Engineer: The target is a sigma-70 family RNA polymerase sigma factor from the PVC group.

Target sequence: MAADSPNSDAPPPLSTERQEGFVRLLNEAHGLLLRYVMSLLGNRHDAEDVLQRSSVVMWRRFATFEPGTDFIAWATTVAFYEVRNFQRVTGRCQLKFDDELMHMLAAERVDLVRQWSRRTEALELCVEKLDRASRTLVEAVYTEGMPAHEVARQQGCAPKTIYNKLNFIRRALAECVQRRLAETTP

Starting minibinder: MPFVVEVEESEPVGLSPEQLEESFDNFEFELVRESEDGEEYRVYLPGMRVRIVLPRRLLRHLSSPEVVRILLRLYLYNAHDYIHAGRLAQ

Predicted complex (target, then binder):
Amino acid sequence: MAADSPNSDAPPPLSTERQEGFVRLLNEAHGLLLRYVMSLLGNRHDAEDVLQRSSVVMWRRFATFEPGTDFIAWATTVAFYEVRNFQRVTGRCQLKFDDELMHMLAAERVDLVRQWSRRTEALELCVEKLDRASRTLVEAVYTEGMPAHEVARQQGCAPKTIYNKLNFIRRALAECVQRRLAETTP
Amino acid sequence: MPFVVEVEESEPVGLSPEQLEESFDNFEFELVRESEDGEEYRVYLPGMRVRIVLPRRLLRHLSSPEVVRILLRLYLYNAHDYIHAGRLAQ
């Protein structure tokens, strides 16, 4: 029963459970937040720097984040303000939005950002279920960016053979992803 | 009120995630529908079309084609993984 003796202006420390929850949420959101910041700055190094700074702000303000609400929407709001601060300090400003518009952008993304993350996660699991040949083909074309005609040349087959294989795989992936999303949607 | 990002068609174009992201820097687009909720745009990317609905609240203050392009680009970057998944899960 310690009296409330700390500086009354300081935020109360978060419980260990809340601290671990924050780290988990931030790690899960990292890729999406980085792409968001990159879209505003156009420079990966600057975007990584701003996201790192944003993470510190998010930590300091996490006690004000309402549990049960959308962390990604809240986090993108923080990140957007940090981008604006970066642009103001460095003189690099591509876009002039007022604060009301910035808040509207953050609010409009709640449900779609969740659906985007769920679809990406479902896809990754579905790709892992492909046989090795199919996974290798998908990776060559979509991860490494190899043109389908080059894959066909390397395998000694017509490009149409590769297109047909990819179409079959893509239909299988679509069915797998749809099934997984339906299982997690009420 | 809700915005939508949808991949309408996708062909097996060899694009890495980085190359897909690069296509967000320069794209053609067109307005396909106006409504009370906002404006629906079709965005043309290599081997696909992406439908994006920009909310009416957002557009009230910004109406030039240059600003619309900036907003569409923002949506594309935010939806990168979703668009990539739409290419694969067609």

Analyst: All structures and binding outcomes here are computed predictions, not measurements.

Engineer: Could I70V boost the binder's affinity for the target?

Analyst: No, predicted binding stays level. In binder helix 3, isoleucine rests against target L95, while the shorter valine meets target F97. One hydrophobic contact replaces another, and the starting design stays.

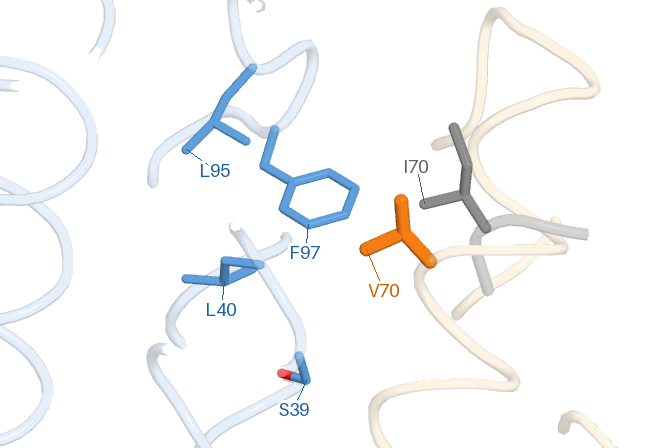
I70V near target L95 and F97, with the old side chain gray, the new one orange and target residues blue. Dashes in these pictures mark polar contacts in a single prediction; the description keeps to bonds found in a majority of the models.

Engineer: Y82I would impair recognition of the target. True?

Analyst: Not true; modelled recognition holds steady. The helix 3 tyrosine lies against target W116 and R119, and isoleucine keeps only W116. New contacts elsewhere, with target E100 and L173, may compensate. The mutation is not kept.

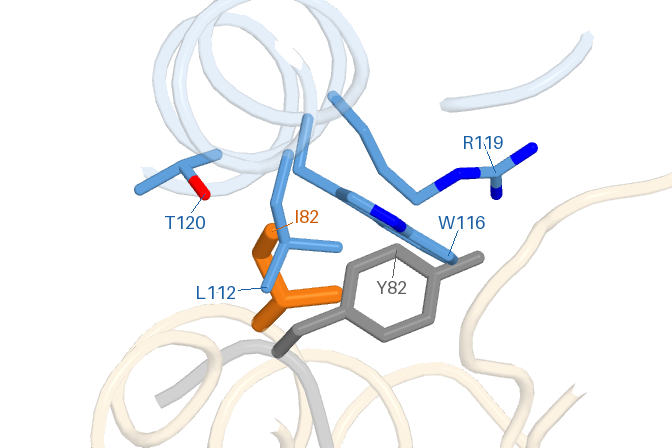
Y82I beside target W116 and R119.

Engineer: Does V4E strengthen or weaken the complex?

Analyst: Neither, by prediction, so valine stays. In strand 1 it only grazes target L112. Glutamate brings a like charge near target E108, which this peripheral position seems to tolerate.

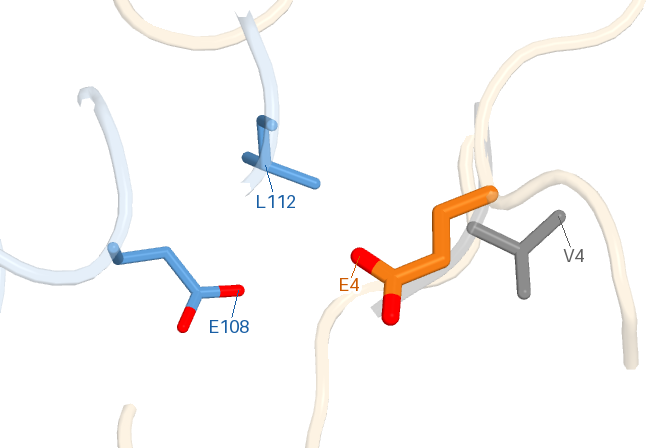
V4E with target E108 and L112.

Engineer: Does S16L/P55N bind less or more tightly than the best design so far?

Analyst: Far less tightly, as computed, and it is dropped. Binder S16, in a loop, skims target residues Y142 to G145, and binder P55, in strand 4, hardly reaches target E108. The variant cannot be placed reliably on the target, so contacts neither explain the loss nor single out either mutation.

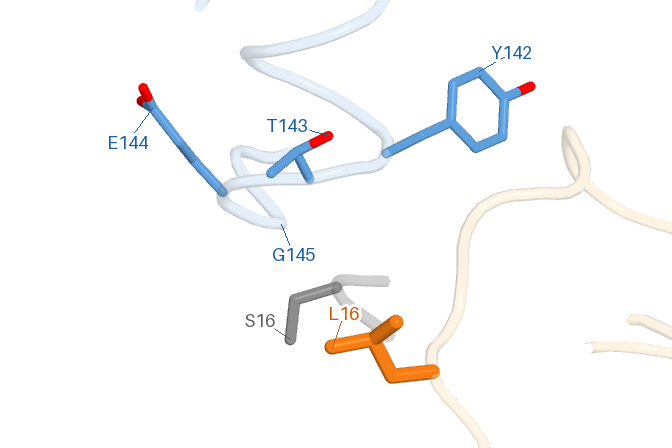
S16L laid onto the earlier design's pose, near target Y142, T143, E144 and G145.

Engineer: Could R57L/D81Y boost binding?

Analyst: No, it is expected to reduce binding and is set aside. In helix 2, leucine keeps the contact with target M104 but loses arginine's salt bridge to target E108. In helix 3, tyrosine trades aspartate's salt bridge with target R35 for a hydrogen bond and packing, and leaves target T120. Contacts with target W116 and L123 also go elsewhere. Losing the charge pairs plausibly hurts, but the mutations' effects cannot be separated.

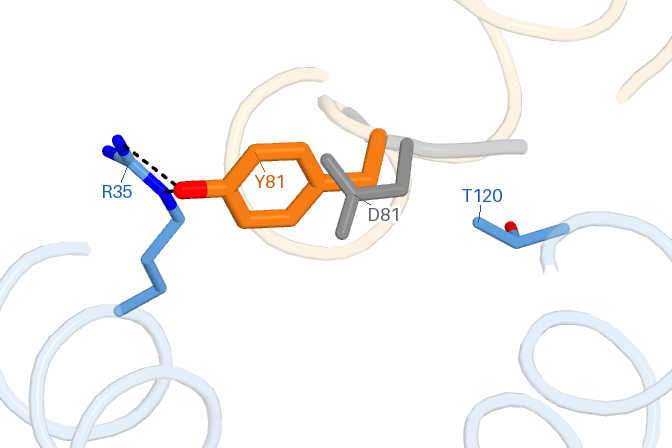
D81Y with target R35 and T120.

Engineer: R87F would impair recognition. True?

Analyst: Not true; predicted recognition is steady, and arginine stays. Both residues, late in helix 3, lean on target Y142 and hydrogen-bond to target R170 through their backbone, which needs no particular side chain. Binder H84 gains a hydrogen bond to the backbone of target Y142, without evident benefit.

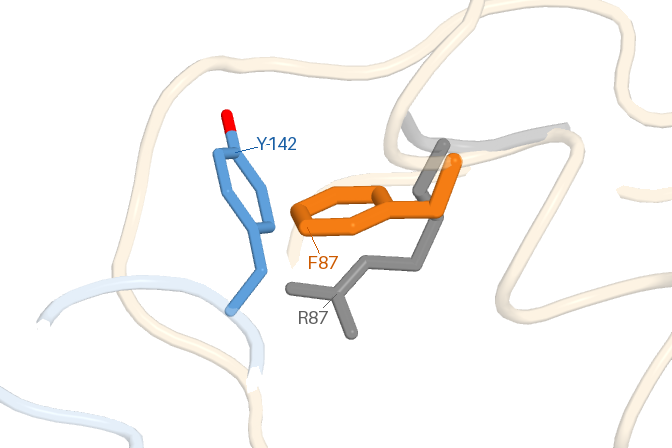
R87F against target Y142.

Engineer: Does I70A strengthen or weaken the complex?

Analyst: It strengthens the modelled complex and becomes the best design so far. Alanine contacts target F97 in place of L95. Valine made the same switch without a gain, so that alone is no explanation. Perhaps the site prefers less bulk, or helix 3 benefits because alanine suits a helix better than beta-branched isoleucine or valine.

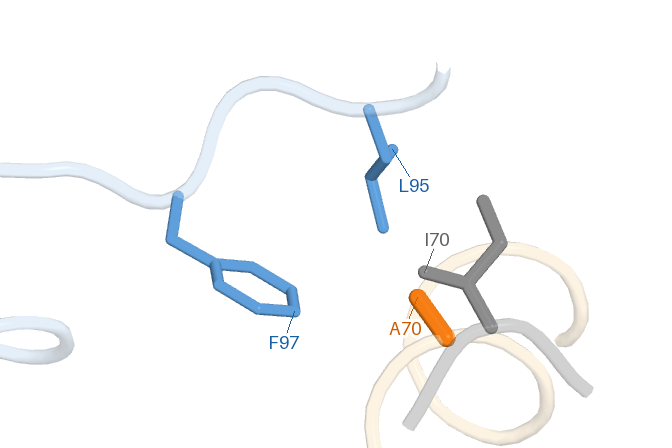
I70A beside target L95 and F97.

Engineer: With I70A carried forward, does the L88Y variant bind less or more tightly?

Analyst: Less tightly, by prediction, so leucine stays. At the end of helix 3, it nestles among target L123, V138 and Y142. Tyrosine keeps these and adds target L173, but binder A85 loses its contact with target L123. The larger, more polar ring may crowd this hydrophobic patch.

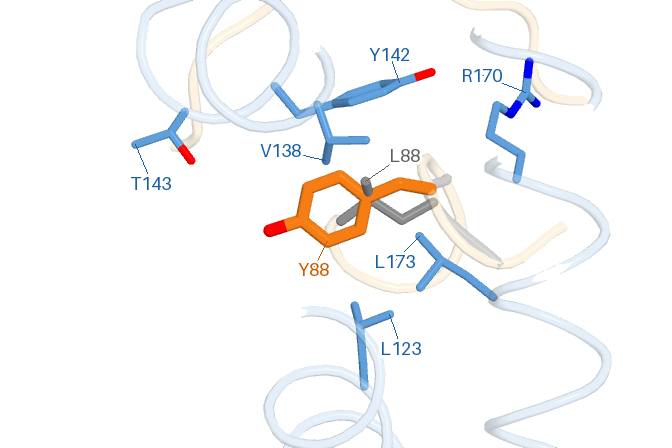
L88Y among target L123, V138, Y142 and L173.

Engineer: Could L74Y boost affinity?

Analyst: Yes, it is predicted to boost binding, and it joins I70A in the best design so far. The helix 3 leucine touches target S39 and L105. Tyrosine retains both, reaches target L40 and hydrogen-bonds to the backbone of target L105. Its ring seems to fill the space while its hydroxyl finds a polar partner. Nearby, binder Y77 gains contact with target R35.

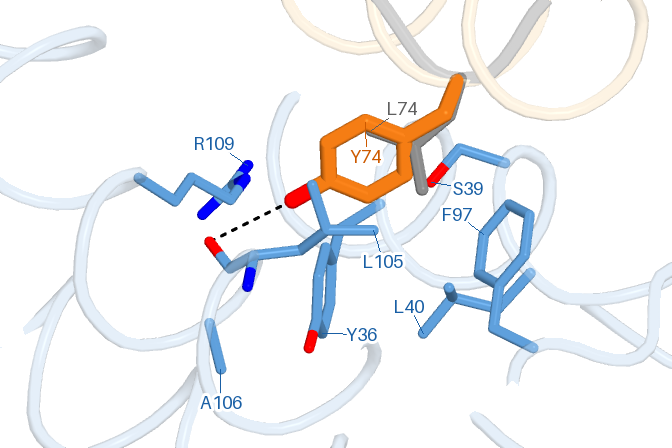
L74Y among target S39, L40 and L105.

Engineer: A89T would impair recognition. True?

Analyst: Not true; computed recognition stays about the same. In the closing loop, alanine touches target A174, and its backbone hydrogen-bonds to target R119. Threonine keeps the former but exchanges the bond for packing against target L173, apparently an even trade. Alanine stays.

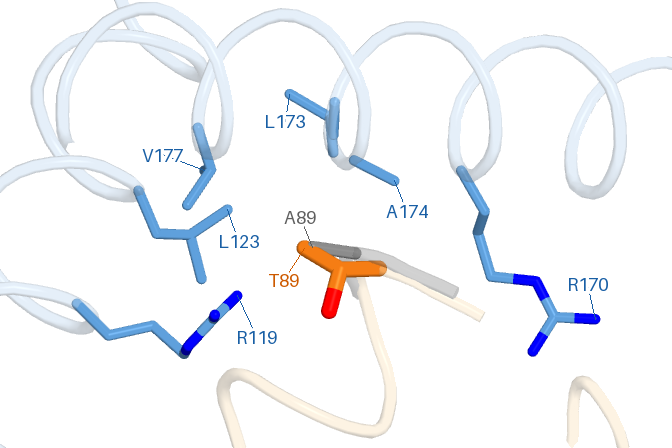
A89T near target R119, L173 and A174.

Engineer: Does F3V/V67E strengthen or weaken the complex?

Analyst: It strengthens the predicted complex, and both mutations carry forward. The loop phenylalanine rests on target W116, whereas valine only brushes target E108 and L112. In helix 3, position 67 remains marginal, skimming target F97 before and both K96 and F97 afterward. Binder H61 gains contact with target D98, and binder A70 with target L95. Glutamate might suit the nearby lysine, but no salt bridge appears, and neither mutation can take the credit alone.

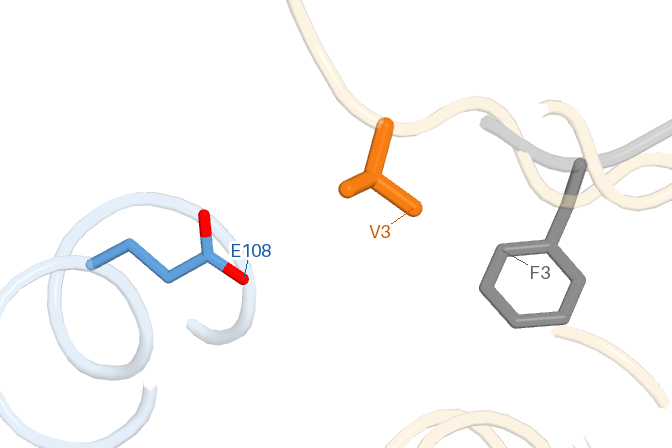
F3V near target E108, with the old binder laid onto the new pose.

Engineer: Does Y77P bind less or more tightly than the best design so far?

Analyst: Far less tightly in the model, so it is dropped. Tyrosine lies across target R35, M38 and S39. With proline the binder shifts, and position 77 meets target W116 instead. Binder S10 and L15 lose their backbone hydrogen bonds to target R170 and V141. Proline lacks both the aromatic surface and a backbone amide hydrogen, so it probably distorts helix 3 as well as removing packing.

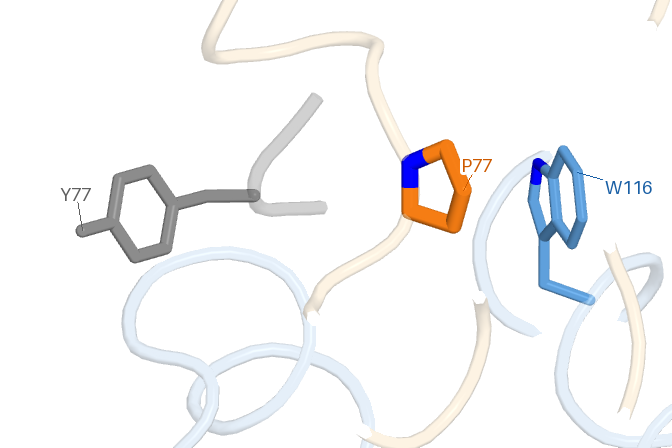
Y77P near target W116, with the old binder laid onto the new pose.

Engineer: Could R87F boost binding in the current background?

Analyst: No, binding is again expected to stay level, and arginine remains. The contact with target Y142 and the backbone bond to target R170 persist. Binder H84 gains its bond to target Y142 while binder S10 loses its bond to target R170, changes that may cancel.

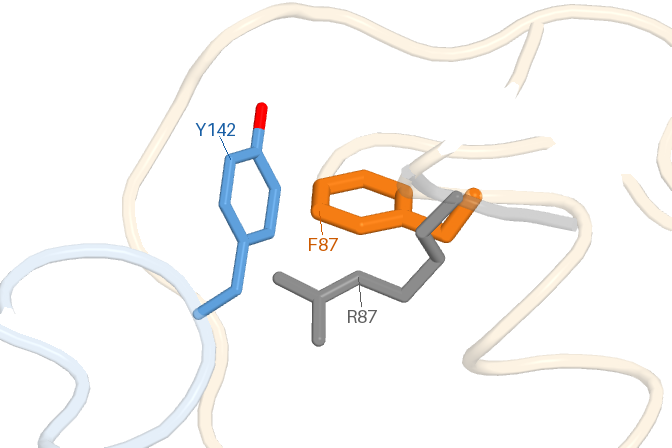
R87F beside target Y142.

Engineer: Q90S would impair recognition. True?

Analyst: Not true; predicted recognition holds. The binder's terminal glutamine rests on target R170, while the shorter serine scarcely reaches target R170 and A174. That packing appears to matter little, and the mutation is not kept.

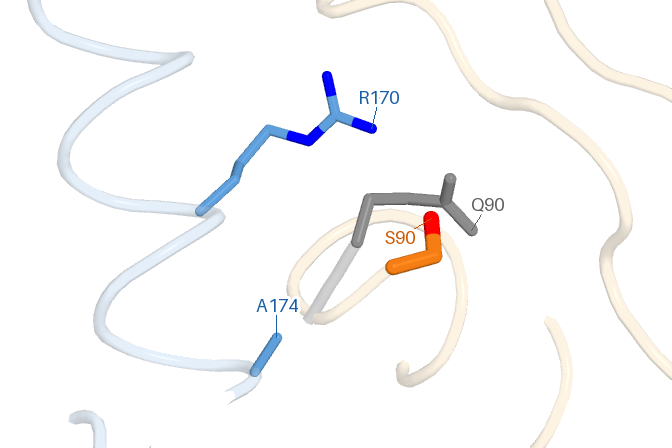
Q90S with target R170 and A174.

Engineer: Does D25M strengthen or weaken the complex?

Analyst: Neither, as modelled, so aspartate stays. In helix 1 it grazes target M38, and methionine grazes target G42. Binder R73 loses hydrogen bonds to the backbone of target M38 and L41, perhaps offset by new packing elsewhere against target F97 and E108.

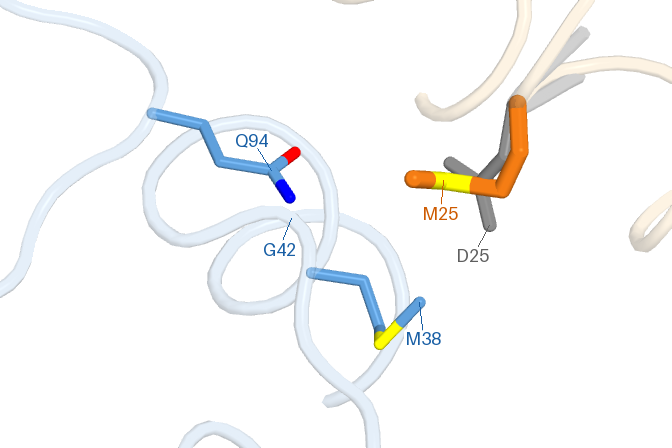
D25M near target M38 and G42.

Engineer: Does the S10R variant bind less or more tightly?

Analyst: About equally, by prediction, and it is not kept. The strand 1 serine hydrogen-bonds through its backbone to target R170. Arginine makes only glancing contact there, but the backbone of binder E9 takes over the bond, which may explain the tolerance.

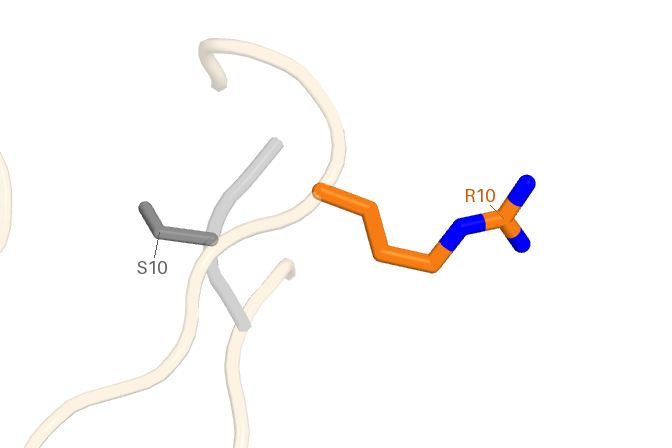
S10R, with the old binder laid onto the new pose.

Engineer: Could L71E boost affinity?

Analyst: No, it is predicted to reduce binding greatly and is dropped. The helix 3 leucine sits against target F97 and L105. Glutamate instead forms a salt bridge with target R109, while binder L58 loses target L101 and M104, and binder E21 loses its salt bridge to target R35. The new charge pair probably cannot repay the cost of putting a charge into a hydrophobic cluster.

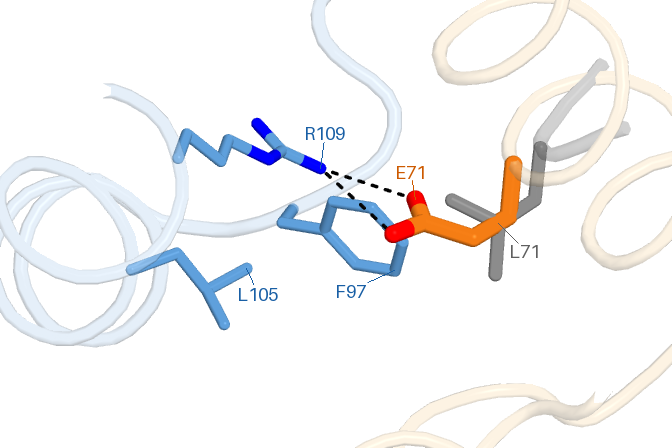
L71E among target F97, L105 and R109.

Engineer: Which design is best overall?

Analyst: The one carrying F3V/V67E/I70A/L74Y. Its predicted binding is far better than the start's, and its interface is modelled with confidence.

Final sequence: MPVVVEVEESEPVGLSPEQLEESFDNFEFELVRESEDGEEYRVYLPGMRVRIVLPRRLLRHLSSPEEVRALLRYYLYNAHDYIHAGRLAQ

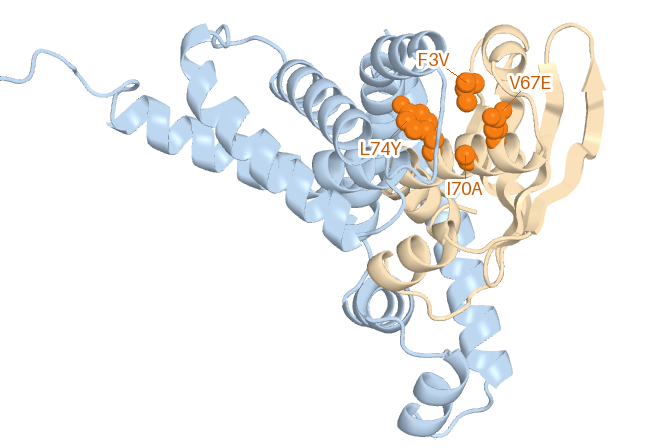
The whole final complex, with the target pale blue, the binder pale orange and side chains that differ from the start as orange spheres.

Engineer: What does this target want from a binder?

Analyst: The predictions favor an interface carried by an intact helix 3. Against target L95, F97 and L105, they favor a small residue at binder position 70, a hydrophobic one at 71, and a tyrosine at 74 that both packs and hydrogen-bonds. Further along, binder Y77 covers target R35, M38 and S39, and leucine suits position 88 better than tyrosine.

They also favor keeping the salt bridges from binder R57 and D81 to target E108 and R35, and adopting F3V/V67E, though each is judged only as a pair. Binder positions 4, 10, 25, 82, 87, 89 and 90 tolerate the mutations tried without gain. The predictions argue against the S16L/P55N combination, proline at 77 and a negative charge at 71, even one that finds a salt bridge.